# Mutating a helical minibinder against a Blastococcus anti-sigma factor antagonist

The site on this target, an anti-sigma factor antagonist from Blastococcus, poses a mixed chemical problem. It is largely helical, and it sets leucine, alanine, cysteine and threonine side chains among arginines, a glutamate and a histidine. A binder has to cover the nonpolar surface while accommodating the charged and polar groups around it.

Target sequence: MDRTQTRDSGDTSGVRQFVADDLLGVEVAPSNGGAMVTVSPTGEVDFLTAAVLRSALLSCLQPPCTHVIVDLDEVTFLNCAGLTVLAEARHLAEADGIRLTLRGGQLAVRRPLQLTGLWARLTASPG

Starting binder, 83 residues: SMSIEEFEEEVLEEIRKARKEKDPDKLFDIIELYVALRIEYDKFAKENPDEEEIKEEVEEVLEELLELQEELLAIKAEKEDNN

The two are predicted to dock like this:
């Protein structure tokens, strides 16, 4: 079983997959000629899997990307290890003038984001 | 410029203060502190691959920050459930 997939989705679509065992998968799907990238994790984000999400997000923070959307609809668990990955990605994206926004998410995922204040910061209009 | 060791010492003091105060409204500040230390740690580890003792010490501080975040999040969640 392959535990890490990088660069294996670099066809004409440009979709990439990052995998942490059977616990987390992350799809990276560019659009608008690469200016927008949707990052869609599936599964659990915790201490064991957060590095895979981090790798996927950091892989997007370069030209031609100007906007990263993190789609949380398929995330089933998110603790502080995952929250810090999102906070770090926001910091790095802002340093490069890239907008990072969150979308979707079940109550179990949105609540820790709301309690930490990250939800508001990552859904607000960029300055 | 501040060395990684000086930054680590500042972070340890902030952890000590936060554990004493247990103020859940500081949770985002603690998350930001983790991000700042993590970025500096990654730079240090890349430039200094043989400095195992310092890297291990900073990794322990990063773990302490995650534990503190979980503690403050639990306090904040309990507070919101009681309102």
């Amino acid at each position: 079983m392959d535990r890490t997939q990088t660069r294996d989705s670099g066809d004409t679509s440009g979709v990439r997959q990052f995998v942490a065992d059977d616990l987390l998968g992350v799809e990276v799907a560019p659009s608008n000629g690469g200016a927008m990238v949707t990052v869609s994790p599936t599964g659990e984000v915790d201490f064991l899997t957060a590095a895979v999400l981090r790798s996927a997000l950091l892989s997007c923070l370069q030209p031609p990307c100007t906007h990263v959307i993190v789609d949380l609809d398929e995330v089933t668990f998110l603790n502080c290890a995952g929250l810090t990955v999102l906070a770090e990605a926001r910091h790095l994206a802002e340093a490069d003038g890239i907008r990072l926004t969150l979308r979707g998410g079940q109550l179990a995922v949105r609540r820790p984001l709301q309690l930490t204040g990250l939800w508001a910061r990552l859904t607000a209009s960029p300055g | 410029s501040m060395s990684i060791e000086e930054f680590e010492e500042e972070v340890l003091e902030e952890i000590r203060k936060a554990r004493k105060e247990k103020d859940p409204d500081k949770l985002f500040d603690i998350i930001e502190l983790y991000v700042a230390l993590r970025i500096e740690y990654d730079k240090f580890a890349k430039e200094n691959p043989d400095e195992e003792e310092i890297k291990e010490e900073v990794e322990e501080v990063l773990e302490e920050l995650l534990e503190l975040q979980e503690e403050l999040l639990a306090i904040k969640a309990e507070k919101e459930d009681n309102n």

All structures here are computed, and the effect of each mutation is inferred from those predictions rather than measured.

The binder meets the target with its second and third helices. On helix 2, binder L27 and I31 lie against target T116, F28 against target L118 and R121, and Y34 against target T84. Binder V35 and I39 cover the target patch formed by A87, E88, H91 and L92, while binder R38 and D42 sit near target R54. On helix 3, binder Q69, E70 and L73 gather around target C80, and L73 also reaches target P112 and L115. Binder K76 and E80 lie along target L115, and binder A77 and D81 meet target R111.

Each design is made from the best one so far, called the parent, and is compared with it. Mutations always refer to the binder.

Design 1. E70D shortens a helix 3 glutamate that rests against target C80 and hydrogen bonds to its backbone. The predicted consequence is weakened binding. D70 still touches C80, but the hydrogen bond is gone. Aspartate carries the same charge on a chain one methylene shorter, so the likely problem is reach. The starting design remains the parent.

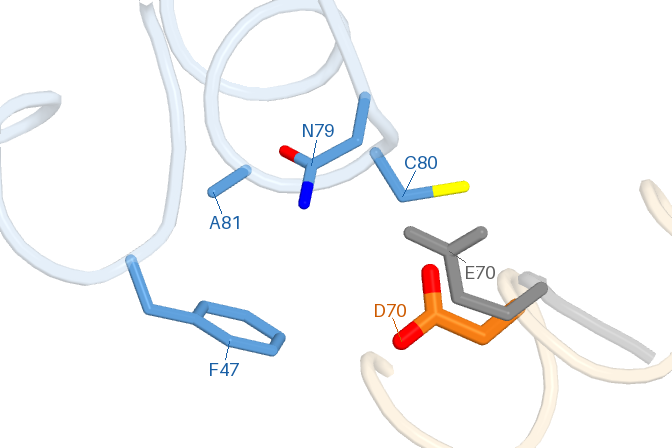
E70D is shown with target F47, N79, C80 and A81; in the close-ups the old side chain is gray, the new one orange and the target's residues blue. Throughout, dashed lines are the polar contacts of just the one model drawn; the text goes by what most predictions agree on, which may be fewer bonds.

Design 2. L66D replaces a helix 3 leucine that only grazes target C80, A81 and T84. If you make this mutation, predicted binding goes down sharply. D66 has no consistent contact with the target. Although the leucine's contacts are light, it probably helps shelter this mostly nonpolar patch, where a carboxylate would give up water without gaining a charged partner. Aspartate is also a much poorer helix former. Leucine stays.

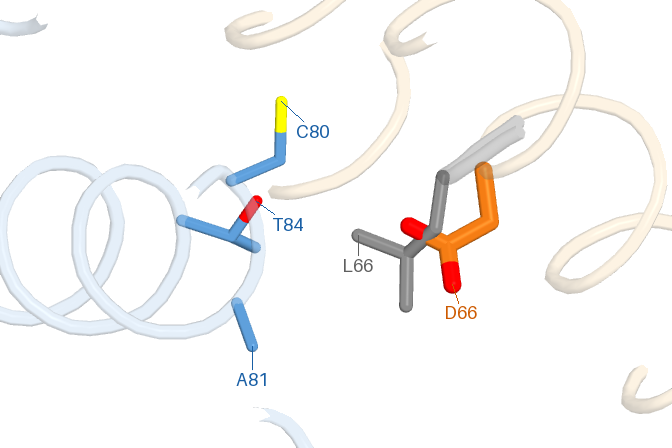
L66D is shown with target C80, A81 and T84.

Design 3. The change is F7L, at a helix 1 phenylalanine that makes no regular contact with the target. The binder's modelled hold becomes much looser. L7 does not reach the target either, yet the binder shifts on the site. Binder L27 and I31 leave target T116, and binder V35 leaves target H91. In exchange, binder L27 meets target L118, binder F28 meets target L122, and binder D29 forms a salt bridge with target R121. A plausible explanation is that the aromatic ring supports the helical bundle, and that a smaller side chain alters how helix 2 is presented. The parent keeps F7.

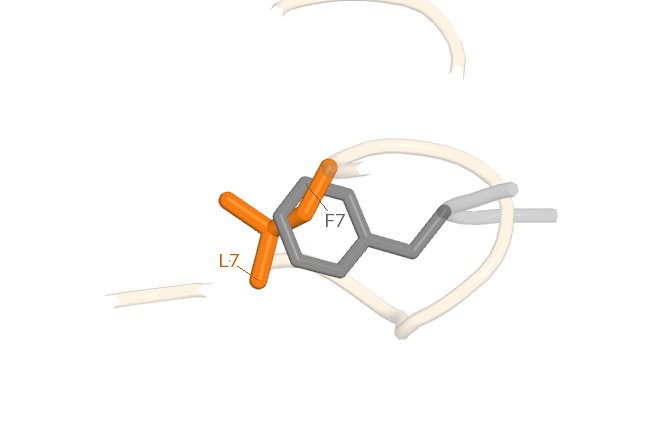
F7L is shown alone, as no target residue is close enough to be drawn.

Design 4. E63R reverses the charge of a helix 3 residue that has no lasting contact with the target. The variant's predicted affinity increases. R63 forms no lasting contact either, so the contacts do not explain the gain. One possibility is that arginine eases repulsion in this glutamate-rich stretch of the binder and steadies the helix. E63R is carried forward, and this design becomes the parent.

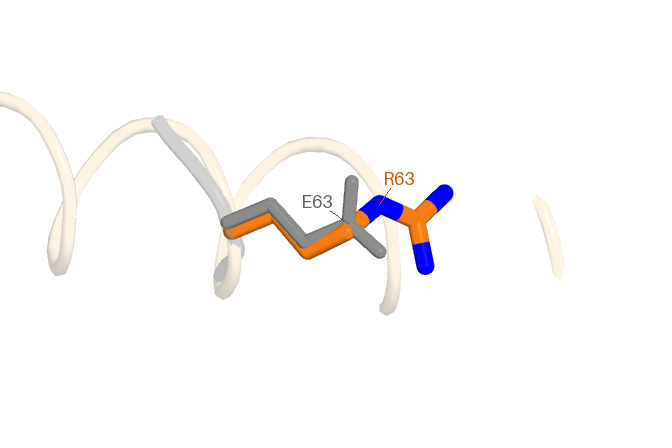
E63R is shown with no target residue near enough to draw.

Design 5. E70D is now made in the parent carrying R63, where the glutamate still touches target C80 and bonds to its backbone. The mutation is expected to lower affinity greatly. As in design 1, aspartate keeps the contact and loses the hydrogen bond. The repetition supports the inference that a negative charge at this position is not enough unless it reaches the backbone. E70 is retained.

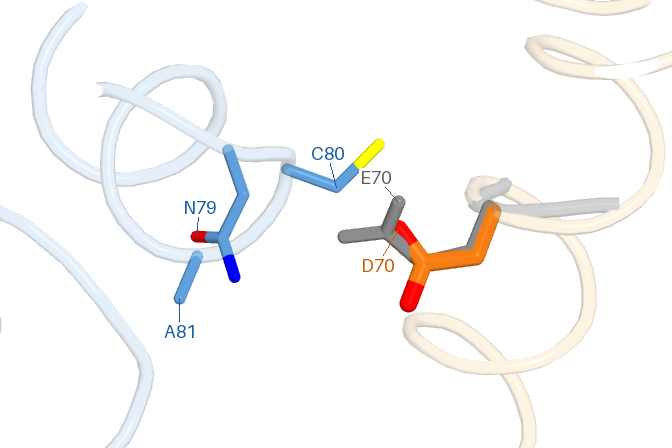
E70D is shown with target N79, C80 and A81.

Design 6. I4L exchanges isomeric side chains near the start of helix 1, where the isoleucine lies away from the interface. Modelled binding, relative to the parent, moves neither up nor down to any clear degree. L4 also stays clear of the target. The swap preserves size and hydrophobicity, which is probably all that this position needs. With no gain, the mutation is not carried forward.

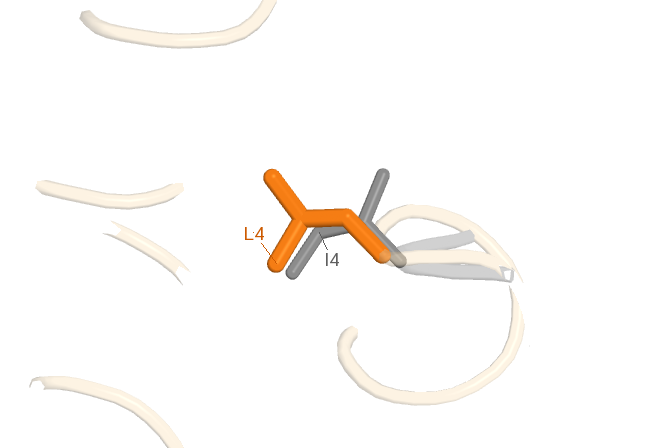
I4L is shown by itself, with no target residue close enough to be drawn.

Design 7. E32H replaces a helix 2 glutamate that has no persistent partner on the target. Its computed consequence is weaker binding. H32 finds no partner either, so direct contacts leave the result unexplained. The glutamate may offer a longer-range attraction to the target's arginines, or it may simply support the helix better than histidine does. The parent is unchanged.

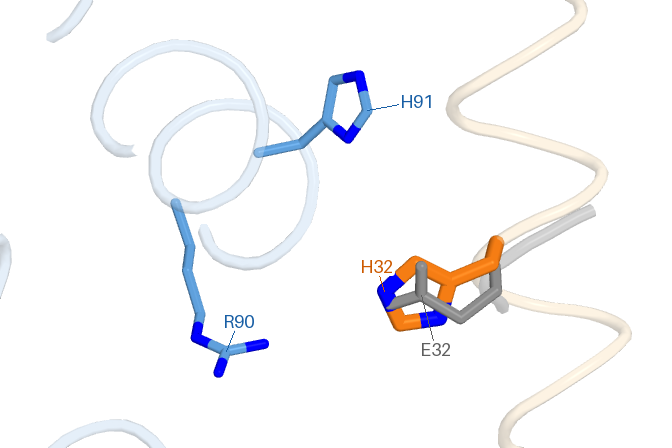
E32H is shown with target R90 and H91.

Design 8. F28T puts a small polar residue in place of the helix 2 ring that lies against target L118 and R121. If you make this substitution, binding is predicted to go down. T28 gives up those contacts and hydrogen bonds to the backbone of target T116, while binder E32 gains a salt bridge with target R121. The new polar interactions apparently do not repay the loss of a broad nonpolar face. Such bonds often yield little at an exposed edge, because water can satisfy the same groups. F28 stays.

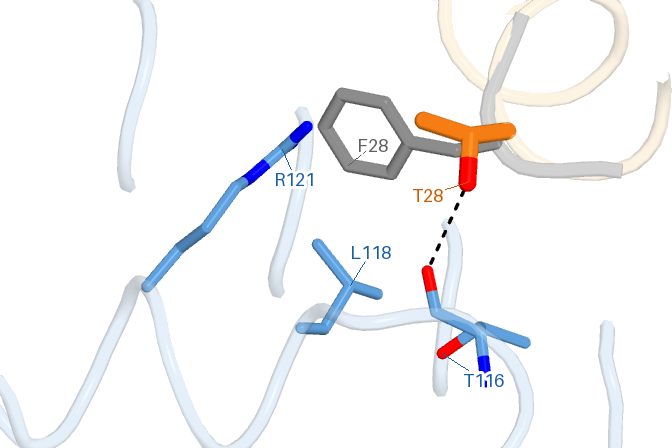
F28T is shown with target T116, L118 and R121.

Design 9. The change is R38K, at a helix 2 arginine that sits close to the like charge of target R54. The predicted hold on the target is neither appreciably tighter nor looser. K38 places its own positive charge near R54, so the electrostatic situation is much as before. The guanidinium group seems to supply nothing that lysine cannot. The parent keeps R38.

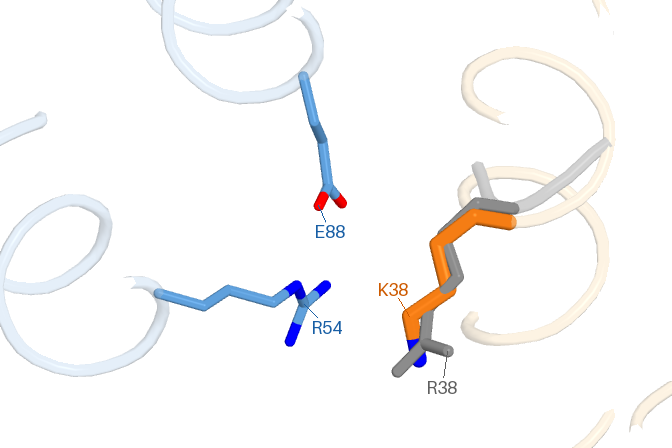
R38K is shown with target R54 and E88.

Design 10. V35T swaps a methyl group for a hydroxyl on the helix 2 valine that nestles against target A87, E88 and H91. The variant's computed affinity decreases. T35 still touches E88 and H91 but loses A87. Valine and threonine have nearly the same shape, which points to polarity as the cause: the methyl group of target A87 suits a hydrocarbon neighbor and offers a hydroxyl nothing to bond with. Valine is retained.

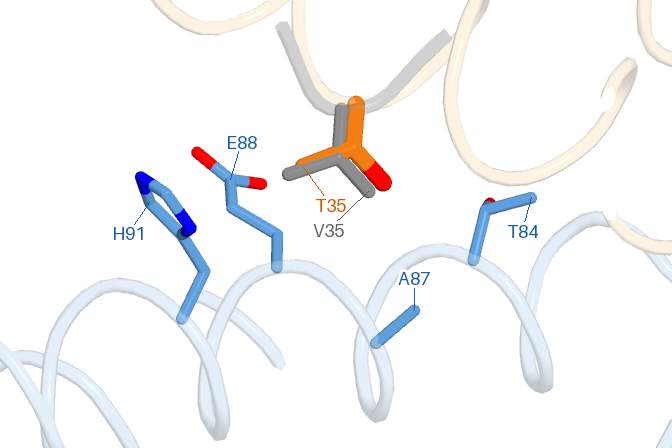
V35T is shown with target T84, A87, E88 and H91.

Design 11. A77L enlarges a helix 3 alanine whose backbone hydrogen bonds to target R111. It is expected to lower affinity substantially. The variant cannot be placed on the target with confidence, so its contacts cannot be read. A backbone hydrogen bond requires the helix to approach closely, and leucine may be too bulky to allow that. A77 stays.

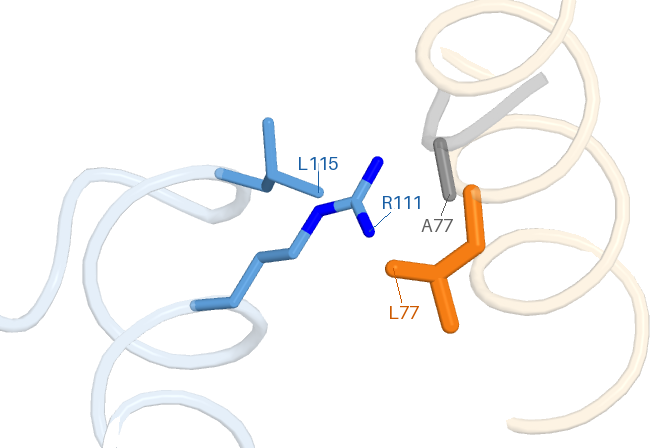
A77L is shown with target R111 and L115.

Design 12. Q69M replaces a helix 3 glutamine that leans against target C80. Relative to the parent, modelled binding moves upward. M69 keeps the contact with C80 and extends to target T84. Methionine is similar to glutamine in length and flexibility, but has a nonpolar thioether in place of the amide. It probably fits better against the cysteine and the threonine's methyl group, and costs less to remove from water. The new parent carries E63R+Q69M.

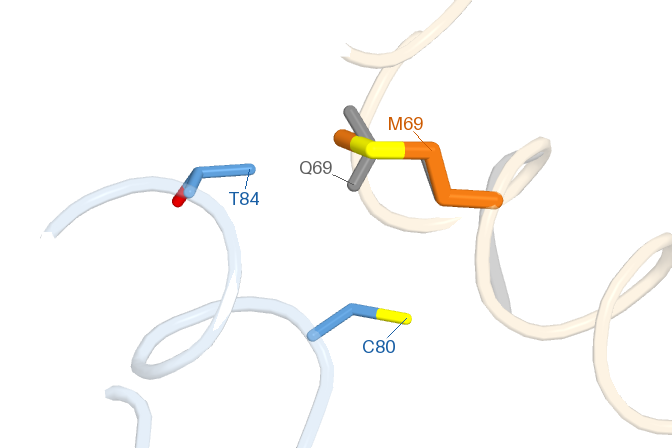
Q69M is shown with target C80 and T84.

Design 13. R38Q removes the binder's positive charge beside target R54. The predicted consequence is essentially preserved binding. Q38 only brushes target R54 and E88, and the close pairing of like charges disappears. That pairing may have cost little to begin with, perhaps because binder D42 and target E88 are nearby to offset it. The mutation is not carried forward.

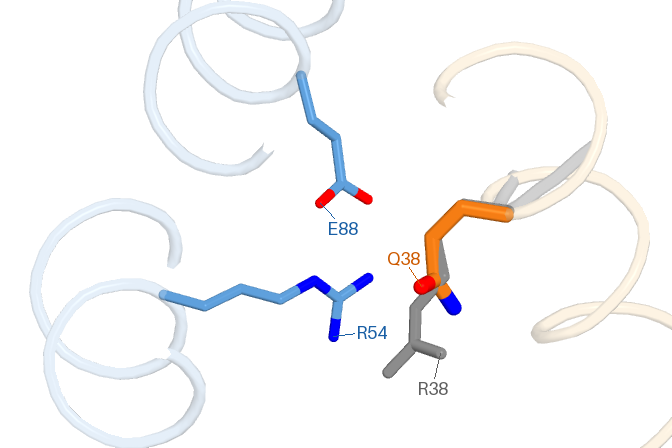
R38Q is shown with target R54 and E88.

Design 14. E70D is made next to the new M69, in a parent whose glutamate still contacts target C80 and bonds to its backbone. If you shorten the side chain here, predicted binding goes down. D70 again touches C80 without forming the hydrogen bond. The added nonpolar contact next door does not appear to remove the need for glutamate's reach, and E70 stays.

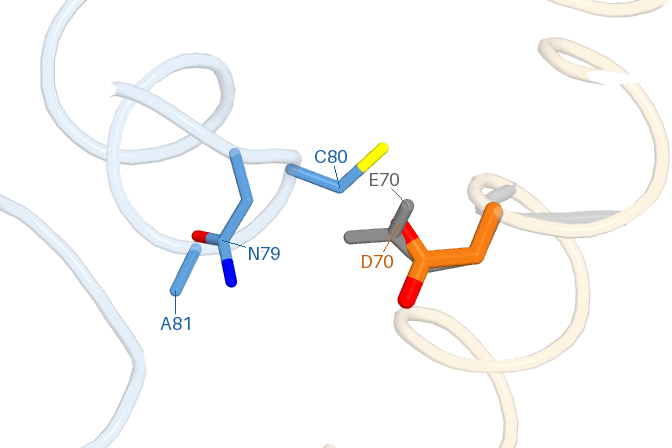
E70D is shown in the E63R+Q69M parent, with target N79, C80 and A81.

Design 15. The change is R38G, which deletes the side chain that lies near target R54. The computed hold on the target is far looser, and no reliable arrangement of the complex emerges. Lysine and glutamine are both tolerated here, so the loss of charge is unlikely to be responsible. More probably, glycine destabilizes the middle of helix 2, between the contact residues V35 and I39, or leaves a gap that any of the longer side chains fills. The parent is unchanged.

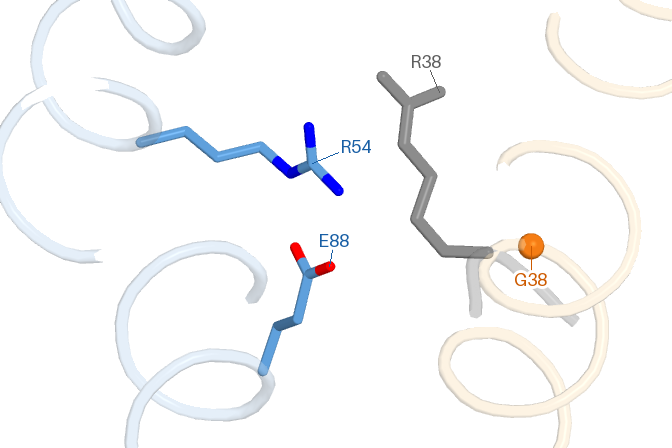
R38G is shown laid onto the parent's pose, with target R54 and E88.

Design 16. D81L replaces the aspartate near the end of helix 3 that forms a salt bridge with target R111. The variant's predicted affinity is about maintained. L81 has no regular contact with the target, so nothing visibly replaces the bridge. An ion pair so near the chain's end is probably exposed and mobile, and therefore worth little. The parent keeps D81.

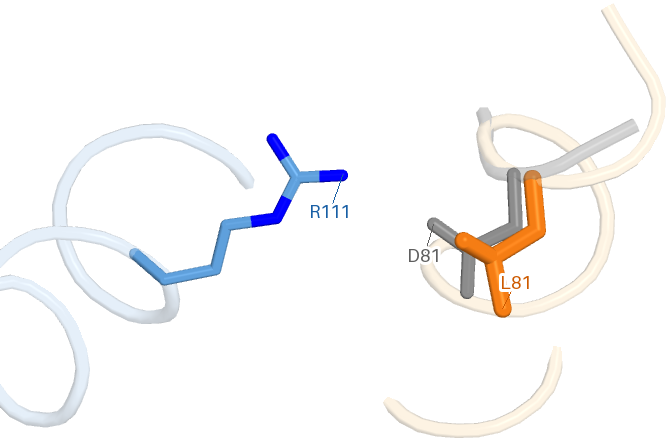
D81L is shown with target R111.

Design 17. D42N neutralizes a helix 2 aspartate that forms a salt bridge with target R54 and lies near the like charge of target E88. It is expected to leave affinity roughly intact. N42 makes only glancing contact with those residues, and binder R38 is no longer close to target R54. The mutation removes an attraction along with some repulsion, and the effects may cancel. It is not carried forward.

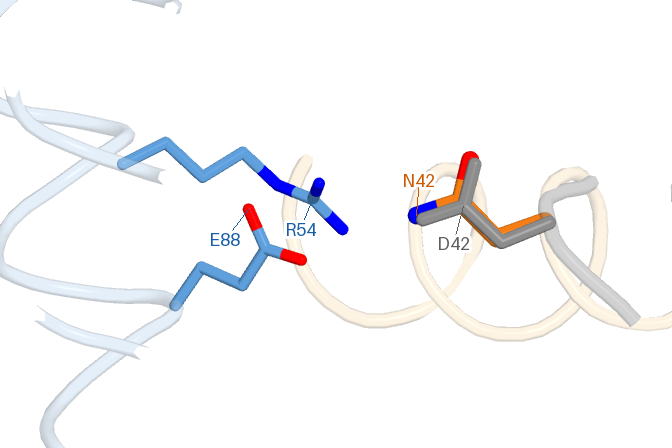
D42N is shown with target R54 and E88.

Design 18. V35K puts a long, charged side chain in place of the valine that meets target A87, E88 and H91. Modelled binding moves steeply downward from the parent's. K35 touches E88 and H91, but loses A87 and forms no salt bridge with E88. Elsewhere, binder R63 comes against target F47 and binder L66 against target A81, without making up the loss. Threonine gives up the same alanine contact in design 10, so both results suggest that this spot needs a compact nonpolar group. V35 stays.

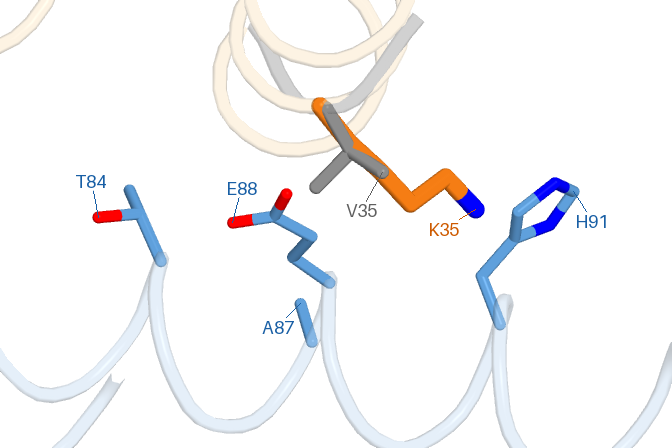
V35K is shown with target T84, A87, E88 and H91.

The best design overall is design 12, which carries E63R+Q69M. It is predicted to bind far better than the starting design, and its interface is modelled with confidence. It retains the original contacts, with binder M69 now reaching target T84 and binder L66 settled against target C80.

Final sequence: SMSIEEFEEEVLEEIRKARKEKDPDKLFDIIELYVALRIEYDKFAKENPDEEEIKEEVEEVLRELLELMEELLAIKAEKEDNN

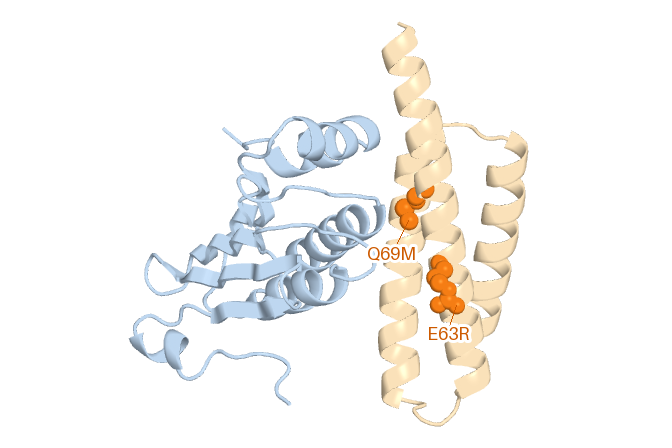
The whole final complex is shown with the target pale blue, the binder pale orange and the side chains that differ from the start, R63 and M69, as orange spheres.

For this target, the predictions favor nonpolar coverage anchored by a well-placed backbone hydrogen bond. Around target C80 and T84, they favor leucine at binder position 66, methionine at 69, and a glutamate at 70 that is long enough to reach the C80 backbone. Target A87, E88 and H91 are best met by a compact hydrophobic residue such as valine at binder position 35, and target L118 and R121 by a broad one such as phenylalanine at 28. Binder position 77, close to target R111, does better with alanine than with leucine. Binder L27, I31, Y34, I39, L73, K76 and E80 also line the interface, but are not varied here.

The salt bridges from binder positions 42 and 81 each appear dispensable, and position 38 accepts long side chains whether positive or neutral. Away from direct contact, the predictions favor phenylalanine at binder position 7, glutamate at 32 and arginine at 63, for reasons that remain uncertain. They argue against polar or charged groups on the nonpolar patches, a shortened acid at 70, bulk at 77 and glycine at 38.